# Nanobody design review: an HTH asnC-type domain-containing protein

Target sequence: MAKKLRHNEEGGKESDERGAPMSAESKNPPSLNGLDAVDLALLAELAANARVTGAALAKRVGVAESTCAKRMQLLRDRGVITGFTTQMNLAALGRPIQAVIAVRLVSHNRDHVLRFHDTLTAIPGVLTVFHVAGENDYLLHVAVTSPEQLRDLVLEHINVHPGVRHTETQLVFSVMPGAGIFAG

Starting nanobody: QVQLVESGGGVVQPGRSLRLSCAASGFTGTIVWEGWYRQAPGKQRELVASIRLSSGSTNYADSVKGRFTISRDNSKNTMYLQMNSLKPEDTAVYYCAKMEDSPRGSDDRYWGQGTQVTVSS

Computed backbone of the complex, before any changes:
Amino acid sequence: MAKKLRHNEEGGKESDERGAPMSAESKNPPSLNGLDAVDLALLAELAANARVTGAALAKRVGVAESTCAKRMQLLRDRGVITGFTTQMNLAALGRPIQAVIAVRLVSHNRDHVLRFHDTLTAIPGVLTVFHVAGENDYLLHVAVTSPEQLRDLVLEHINVHPGVRHTETQLVFSVMPGAGIFAG
Amino acid sequence: QVQLVESGGGVVQPGRSLRLSCAASGFTGTIVWEGWYRQAPGKQRELVASIRLSSGSTNYADSVKGRFTISRDNSKNTMYLQMNSLKPEDTAVYYCAKMEDSPRGSDDRYWGQGTQVTVSS
Repeated sequence: MAKKLRHNEEGGKESDERGAPMSAESKNPPSLNGLDAVDLALLAELAANARVTGAALAKRVGVAESTCAKRMQLLRDRGVITGFTTQMNLAALGRPIQAVIAVRLVSHNRDHVLRFHDTLTAIPGVLTVFHVAGENDYLLHVAVTSPEQLRDLVLEHINVHPGVRHTETQLVFSVMPGAGIFAG
Repeated sequence: QVQLVESGGGVVQPGRSLRLSCAASGFTGTIVWEGWYRQAPGKQRELVASIRLSSGSTNYADSVKGRFTISRDNSKNTMYLQMNSLKPEDTAVYYCAKMEDSPRGSDDRYWGQGTQVTVSS
């Protein structure tokens, strides 16, 4: 038995993430678009808790802290980690009403579509814009202070755009996180 | 079945006034929003004035504030745009639009055919 995983991708030549702890690495896909088992383990830990300390993260993944820090920087430089944000209770912030607004355009000219994206993402209260296939062109997830503000958003920020043919608004009763991509 | 018909466009000299009308028929739901748009040659259609029917609240493009007034006759589903102190840059095809709220929580926008306004000396 390799007496130890040195934990040191930093120790010059790796004892390879796939080498000495062979069982676990041999059961994973060899790599996913250049992400090895260490990268995926880091991502899984961060998906569960992005405020984990570098020391705790390294310990949980089974690598040296310097290796962990280097891998984190590489994941960010490659655009795999795109950022970190805070989850918030929107009702506690005075926005208890959420909705999904479906939007259908009369025209799909490329220049009009690109400019419309910018318009939608800039609307106060819009949380996420989905550009979708099918009968609708966009779905907007929004949070507002009141039913009146919801109608204002639709009529004053979406409907004013001459390309809009149809909107449909559905109230959201709750938003629940899914299992994500690292479940299992 | 839904019809919006604009009228009142024409050719006028700078500084004069026009009043546009938009008559509506064939709506089965509630009209919740009405607006006037304009499109000059080679330009995108832009909002000029709007009115929210529930509150009567109005909104105007900066370029027409103080000169244009949107109003409606609640009894006839007719919307008006009073255009005062007209300028050559107001030359455009003017369109009325209305948004109908349906029982299923959706909104459909309808357009008129447009009426030409030309301001020239």

The site combined a helical stretch of the target, Arg151 to Val160, a loop around Pro162, and a strand from Arg165 to Thr169. The nanobody's third binding loop, CDR3, paired with that strand through backbone hydrogen bonds. CDR1 and CDR2 met the helix around Leu155, and framework residues covered the target's Val160 and Pro162.

All structures and binding effects described here were computed, not measured. Numbering runs sequentially along each chain rather than by an antibody scheme, and every edit was made in the binder.

Trial 1. With isoleucine in place of Ser102, the binder was predicted to be looser than the starting design. This CDR3 serine had no stable contact with the target, and the variant could not be placed reliably, so the contacts did not explain the loss.

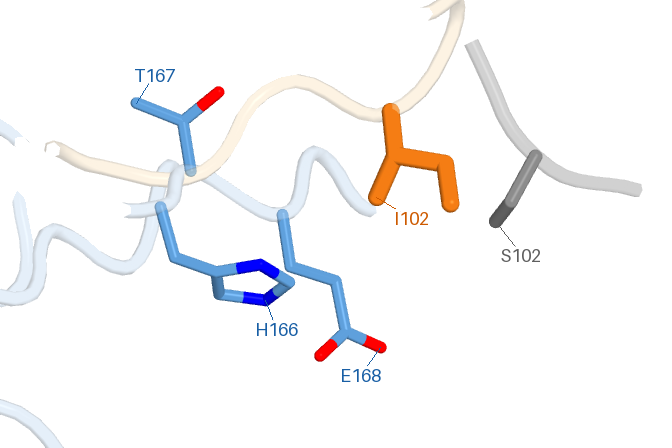
Isoleucine in place of Ser102, overlaid on the earlier pose near target His166, Thr167 and Glu168, with the old side chain gray, the new one orange and target residues blue. Here and below, any dashes link polar atoms that lie close in one sampled model; the discussion ignores those that don't recur across predictions.

Trial 2. With leucine in place of Val32 and glutamate in place of Asp107, computed association was disfavored relative to the starting design. Val32 in CDR1 had rested against target Leu155, while Asp107 in CDR3 had formed a salt bridge to target Arg151 and hydrogen bonds to the strand. Both edits lengthened a side chain without changing its character, but no dependable pose emerged, and this trial alone could not separate them.

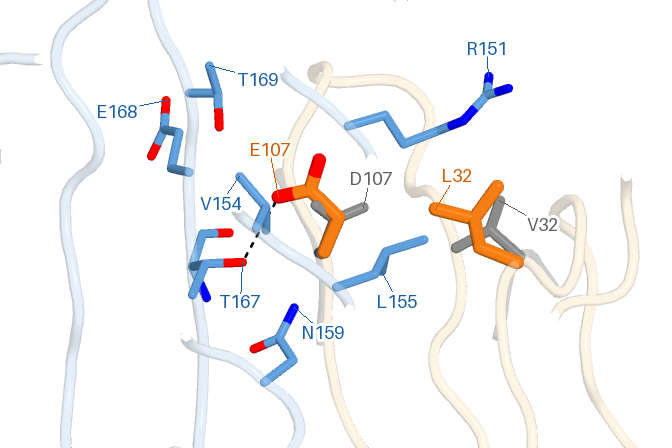
Glutamate in place of Asp107 and leucine in place of Val32, with target Arg151, Leu155 and Thr167.

Trial 3. Histidine in place of Asp107 and leucine in place of Arg109 yielded a binder expected to grip less firmly than the starting design. Arg109 in CDR3 had hydrogen-bonded to the target backbone at Asn159 and His161. A leucine side chain cannot do that, and histidine lacks the negative charge that had paired with target Arg151. Either loss may have mattered, though the variant's pose was uncertain.

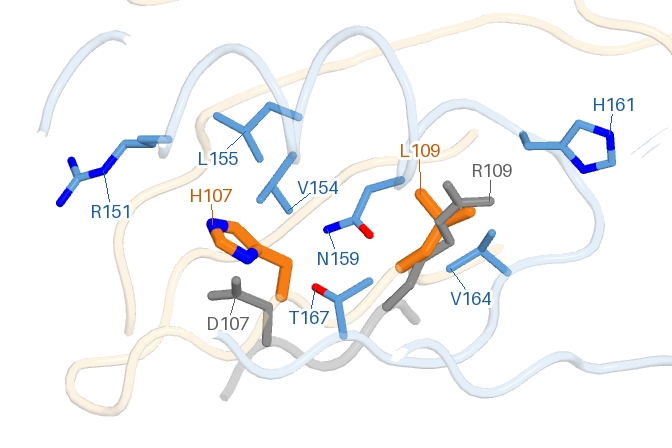
Histidine in place of Asp107 and leucine in place of Arg109, with target Arg151, Asn159 and His161.

Trial 4. With aspartate in place of Gly105 and leucine in place of Ser106, modelled binding was looser than for the starting design. Gly105 had paired backbone to backbone with target Thr169, and Ser106 had lain against Glu168. Larger side chains may have disturbed this CDR3 segment, but there was no reliable pose to confirm it.

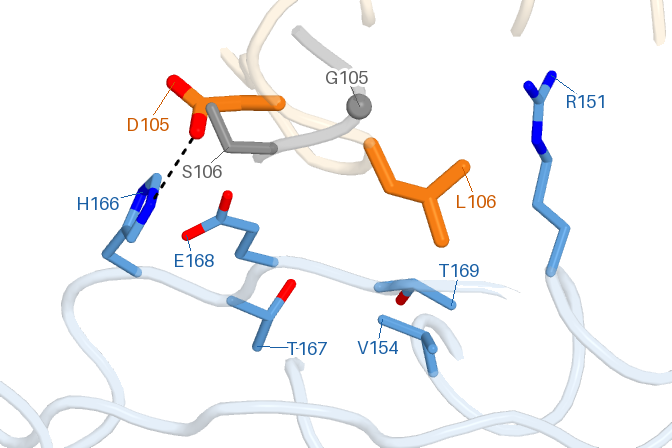
Leucine in place of Ser106 and aspartate in place of Gly105, with target His166 to Thr169.

Trial 5. With glutamate in place of Asp107, predicted association was favored over the starting design. Glutamate kept the salt bridge to target Arg151 and the bonds to Thr167, while a backbone hydrogen bond switched from His166 to Asn159. Elsewhere, binder Asp101 gained a salt bridge to Arg151, Arg109 traded its bond to target Arg165 for contact with Pro162, and Trp33 left target Leu155.

The longer acid may have let CDR3 settle more favorably. The edit was carried forward, and its result pointed to Leu32 as the liability in trial 2.

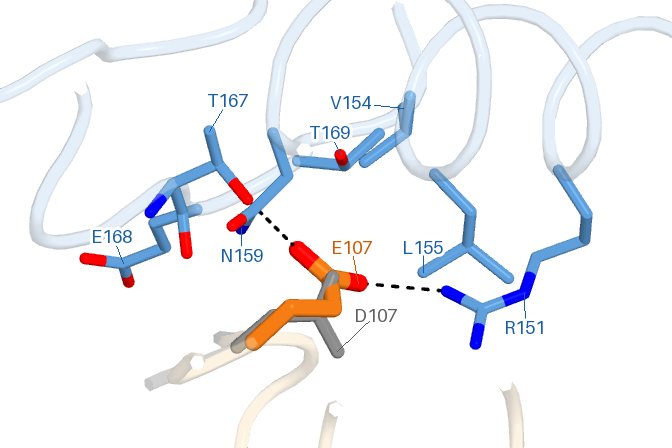
Glutamate in place of Asp107, with target Arg151, Asn159 and Thr167.

Trial 6. Arginine in place of Pro103 and lysine in place of Arg109 yielded a binder predicted to grip far more firmly than the best design so far. Position 103 made no lasting target contact before or after. Like arginine, Lys109 bonded to the target backbone at Asn159, His161 and Val164, but it left Pro162, leaned on Val164 and restored the backbone pairing with Arg165. Binder Trp33 also settled against target Leu155 and Asn159, and Glu107 gained a backbone bond to His166.

Lysine's compact charged tip plausibly suited the carbonyl oxygens lining this turn, although neither edit was tested alone. Both were kept.

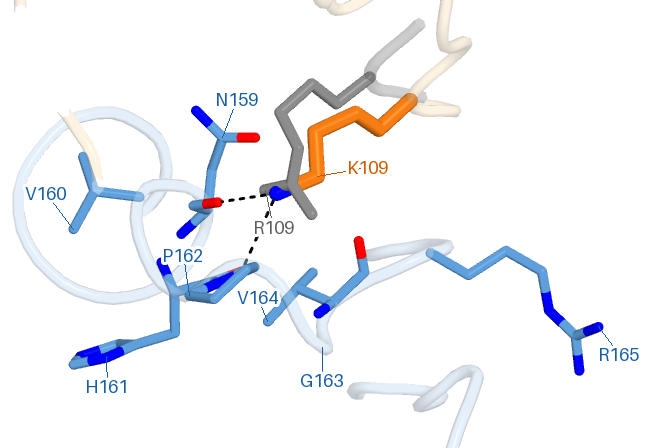
Lysine in place of Arg109, with target Asn159 to Arg165.

Trial 7. With glutamine in place of Lys109, the binder was computed to be far looser than the best design so far. Lysine had engaged the backbone of the target's turn, whereas the variant had no trustworthy pose. Glutamine can also donate hydrogen bonds, so its reach or geometry may have been unsuitable.

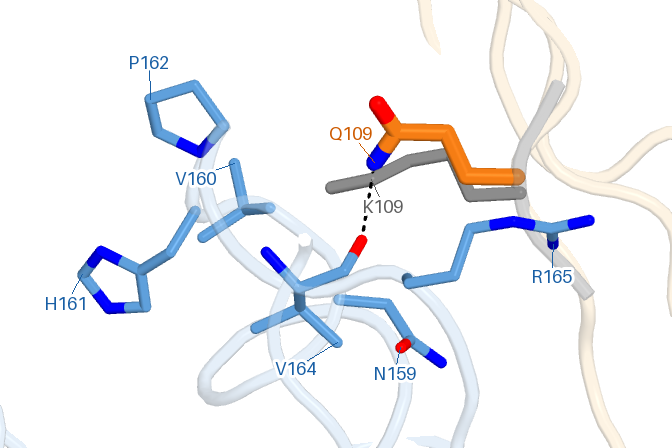
Glutamine in place of Lys109, with target Asn159, His161, Val164 and Arg165.

Trial 8. The edits were leucine in place of Ile31, isoleucine in place of Met99, glutamate in place of Asp101 and tyrosine in place of Glu107. Modelled association was favored over the best design so far. Tyr107 gave up glutamate's side-chain bond to target Thr167 but kept the backbone pairing and laid its ring against Val154 and Leu155. Ile99 retained methionine's contact with target Asn159 and added Leu155. Positions 31 and 101 had no persistent contacts.

Fuller coverage of the helix's hydrophobic patch was a plausible cause, though no single edit could be credited. All four were carried forward.

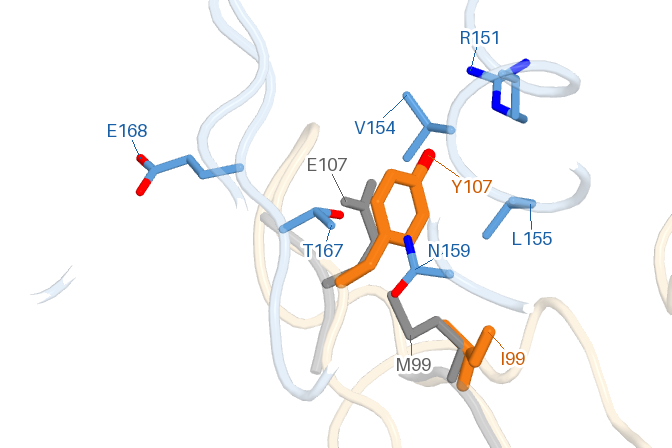
Tyrosine in place of Glu107 and isoleucine in place of Met99, with target Val154, Leu155 and Asn159.

Trial 9. Phenylalanine in place of Tyr107 yielded a binder expected to grip about as firmly as the best design so far. The ring still covered target Val154 and Leu155, now also touched Arg151, and left the strand pairing intact. The hydroxyl therefore seemed dispensable, but with nothing gained, tyrosine stayed.

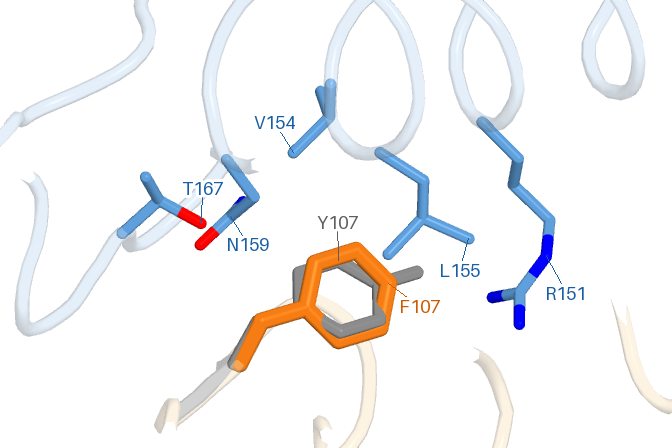
Phenylalanine in place of Tyr107, with target Arg151, Val154 and Leu155.

Trial 10. The edits were isoleucine in place of Leu31, glycine in place of Trp33, aspartate in place of Glu101 and tyrosine in place of Arg103. Predicted binding was looser than for the best design so far. Trp33 had only grazed target Glu156 and Val160, and glycine made no steady contact, nor did the other edited positions before or after. Binder Arg52 lost its packing against Glu156. These small changes did not clearly explain the result.

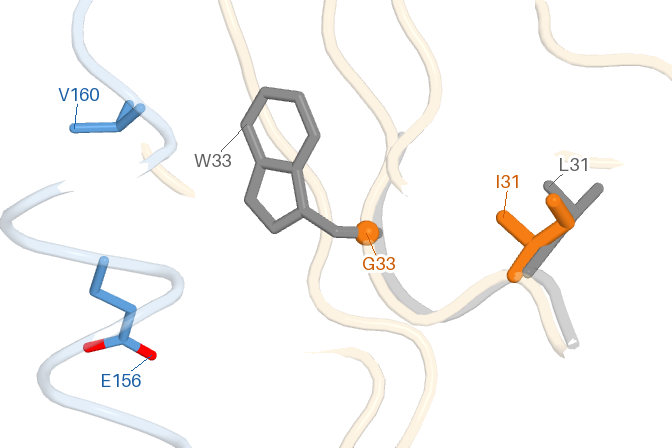
Glycine in place of Trp33 and isoleucine in place of Leu31, with target Glu156 and Val160.

Trial 11. The edits were isoleucine in place of Leu31, glycine in place of Trp33, methionine in place of Glu34 and tyrosine in place of Arg103. Computed association was disfavored relative to the best design so far. None of the new residues engaged the target steadily, and binder Ile99 came away from target Leu155. Glycine at 33 may have left the binding loops less supported, but the edits at 31 and 103 were also shared with trial 10.

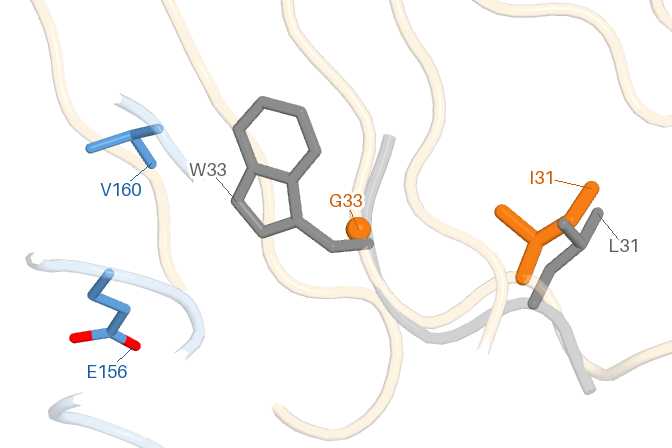
Glycine in place of Trp33 and isoleucine in place of Leu31 in this variant, beside target Glu156 and Val160.

Trial 12. Lysine in place of Trp33, leucine in place of both Gly105 and Ser106, and glutamine in place of Tyr107 yielded a binder predicted to grip far less firmly than the best design so far. Lys33 gained a salt bridge to target Glu156, the leucines lay against the strand, and Gln107 hydrogen-bonded to Thr167. However, the ring's contact with target Val154 and Leu155 was gone. That loss, or strain from replacing glycine, may have outweighed the new contacts.

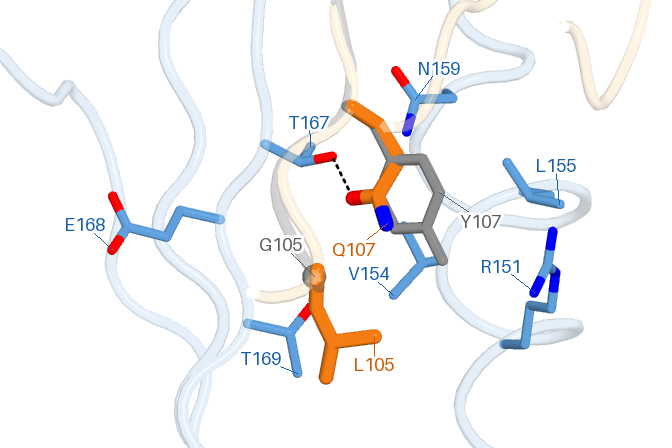
Glutamine in place of Tyr107 and leucine in place of Gly105, with target Val154, Leu155, Thr167 and Thr169.

Trial 13. With tyrosine in place of Lys109, the binder was modelled as far looser than the best design so far. Tyrosine kept the backbone pairing with target Arg165 and spread across Asn159 and Val164 to Thr167, but lost lysine's bonds to the backbone of Asn159, His161 and Val164. Broad packing apparently could not replace hydrogen bonding at this polar turn.

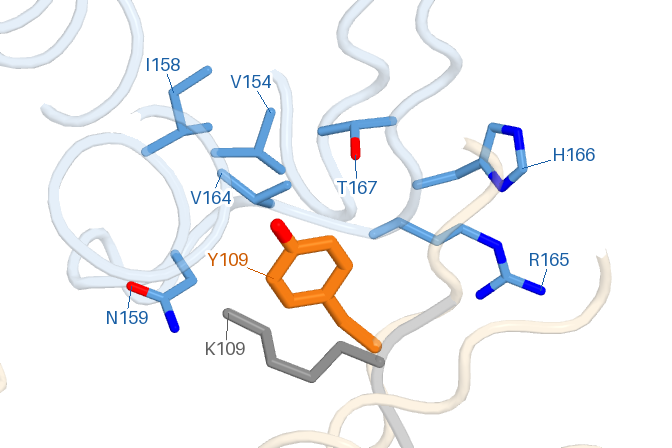
Tyrosine in place of Lys109, with target Asn159 and Val164 to Thr167.

Trial 14. With glycine in place of Asp108 and tryptophan in place of Tyr110, predicted association was on par with the best design so far. Glycine gave up a salt bridge to target Arg165 and a hydrogen bond to His166, though binder Ser106 picked up a bond to that histidine. Position 110 lost only a glancing contact with Arg165. The salt bridge was perhaps worth little, or its loss was offset. Neither edit was kept.

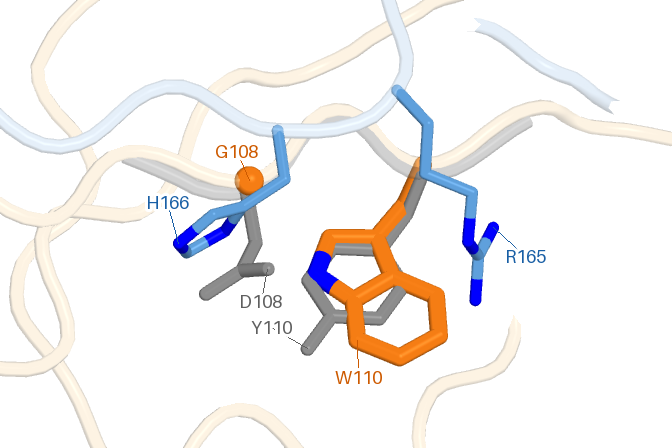
Glycine in place of Asp108 and tryptophan in place of Tyr110, with target Arg165 and His166.

Trial 15. Tryptophan in place of Ile99 and leucine in place of Lys109 yielded a binder expected to grip far less firmly than the best design so far. The pose shifted. Position 99 left target Leu155 and Asn159 and merely brushed Thr169, while Leu109 lost the bonds to the turn and scarcely reached Arg165. Tryptophan's bulk, leucine's lack of a side-chain donor, or both could have displaced the binder.

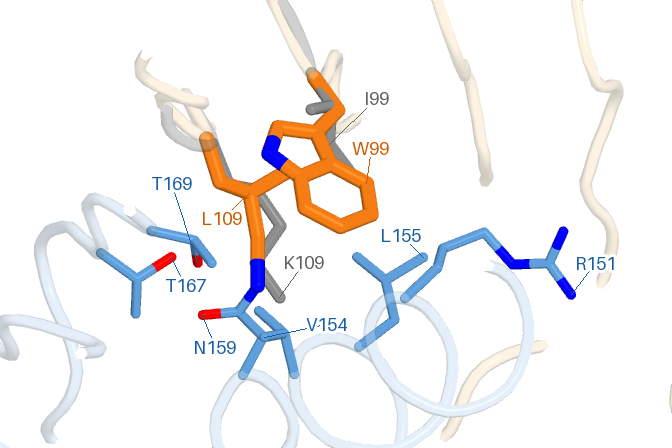
Leucine in place of Lys109 and tryptophan in place of Ile99, with the earlier binder overlaid on the new pose near target Leu155, Asn159 and Thr169.

Trial 16. With asparagine in place of Lys109, computed binding was about level with the best design so far. Asparagine lost the bond to target His161 but still bonded to the backbone of Asn159 and Val164, and made further hydrogen bonds to Asn159 and Arg165. Positive charge thus appeared unnecessary here. Given glutamine's result, the placement of the donor probably mattered more. Lysine was retained.

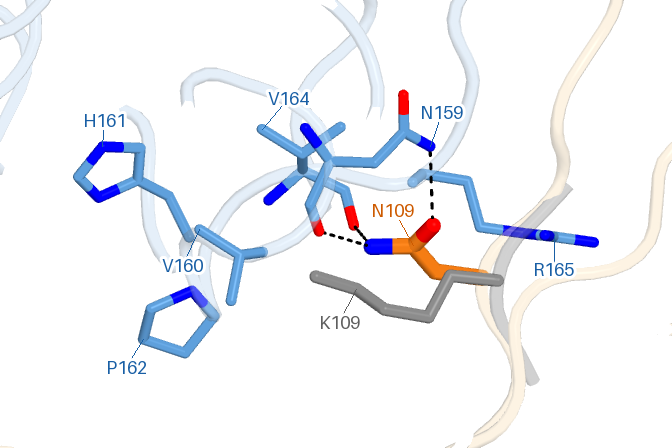
Asparagine in place of Lys109, with target Asn159, His161, Val164 and Arg165.

Trial 17. With leucine in place of Tyr107, modelled association was on par with the best design so far. Leucine lost contact with target Val154 but kept Leu155 and the backbone bonds to His166 and Thr167. A hydrophobic side chain reaching Leu155 seemed sufficient, even without a ring. Tyrosine stayed.

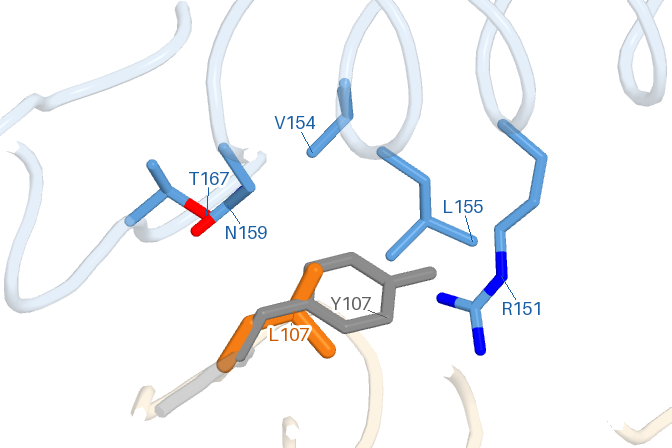
Leucine in place of Tyr107, with target Val154, Leu155 and Thr167.

Trial 18. Glutamine in place of Ser50 yielded a binder predicted to grip about as firmly as the best design so far. This CDR2 serine had skimmed target Glu156, and glutamine only skimmed Glu156 and Val160. The added length apparently found no useful partner, and the edit was not kept.

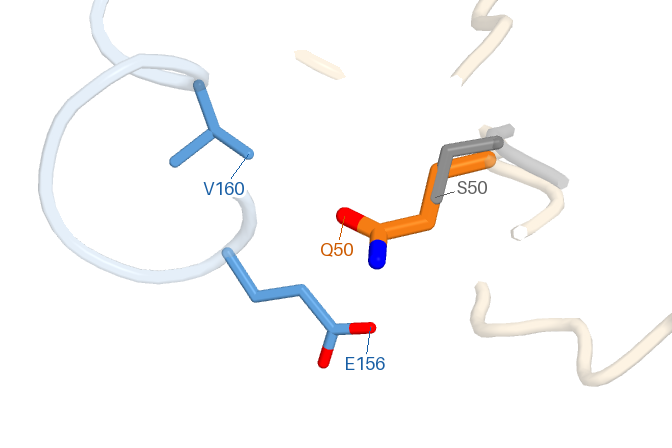
Glutamine in place of Ser50, with target Glu156 and Val160.

The best design overall came from trial 8 and was predicted to bind far more tightly than the start, with a confidently modelled interface. Its new residues were Leu31, Ile99, Glu101, Arg103, Tyr107 and Lys109.

Final sequence: QVQLVESGGGVVQPGRSLRLSCAASGFTGTLVWEGWYRQAPGKQRELVASIRLSSGSTNYADSVKGRFTISRDNSKNTMYLQMNSLKPEDTAVYYCAKIEESRRGSYDKYWGQGTQVTVSS

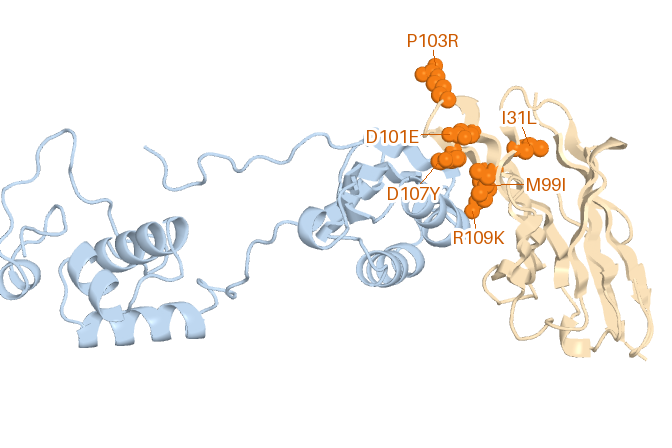
The final complex, with the target pale blue, the binder pale orange and side chains that differ from the start as orange spheres.

The predictions favored a binder whose CDR3 paired with the target strand through the backbone at 105, 107 and 109, with side chains suited to the surfaces alongside. At 107 they favored a hydrophobic residue against target Leu155, with tyrosine, phenylalanine and leucine comparable; binder Val32 and Ile99 shared that patch. At 109 they favored lysine or asparagine, donating hydrogen bonds to the target backbone at Asn159 and Val164. Binder Arg52 paired with target Asp152 and Glu156, while framework Tyr37, Arg45, Leu47 and Trp111 covered target Val160 and Pro162, though none of these was varied.

The predictions argued against glutamine or tyrosine at 109 and leucine at 32. Leucine at 109, tryptophan at 99, histidine or glutamine at 107, larger residues at 105 and 106, and replacement of Trp33 were also suspect, but were tried only alongside other edits. Isoleucine at 102 was disfavored on its own, so even positions without a steady target contact called for care.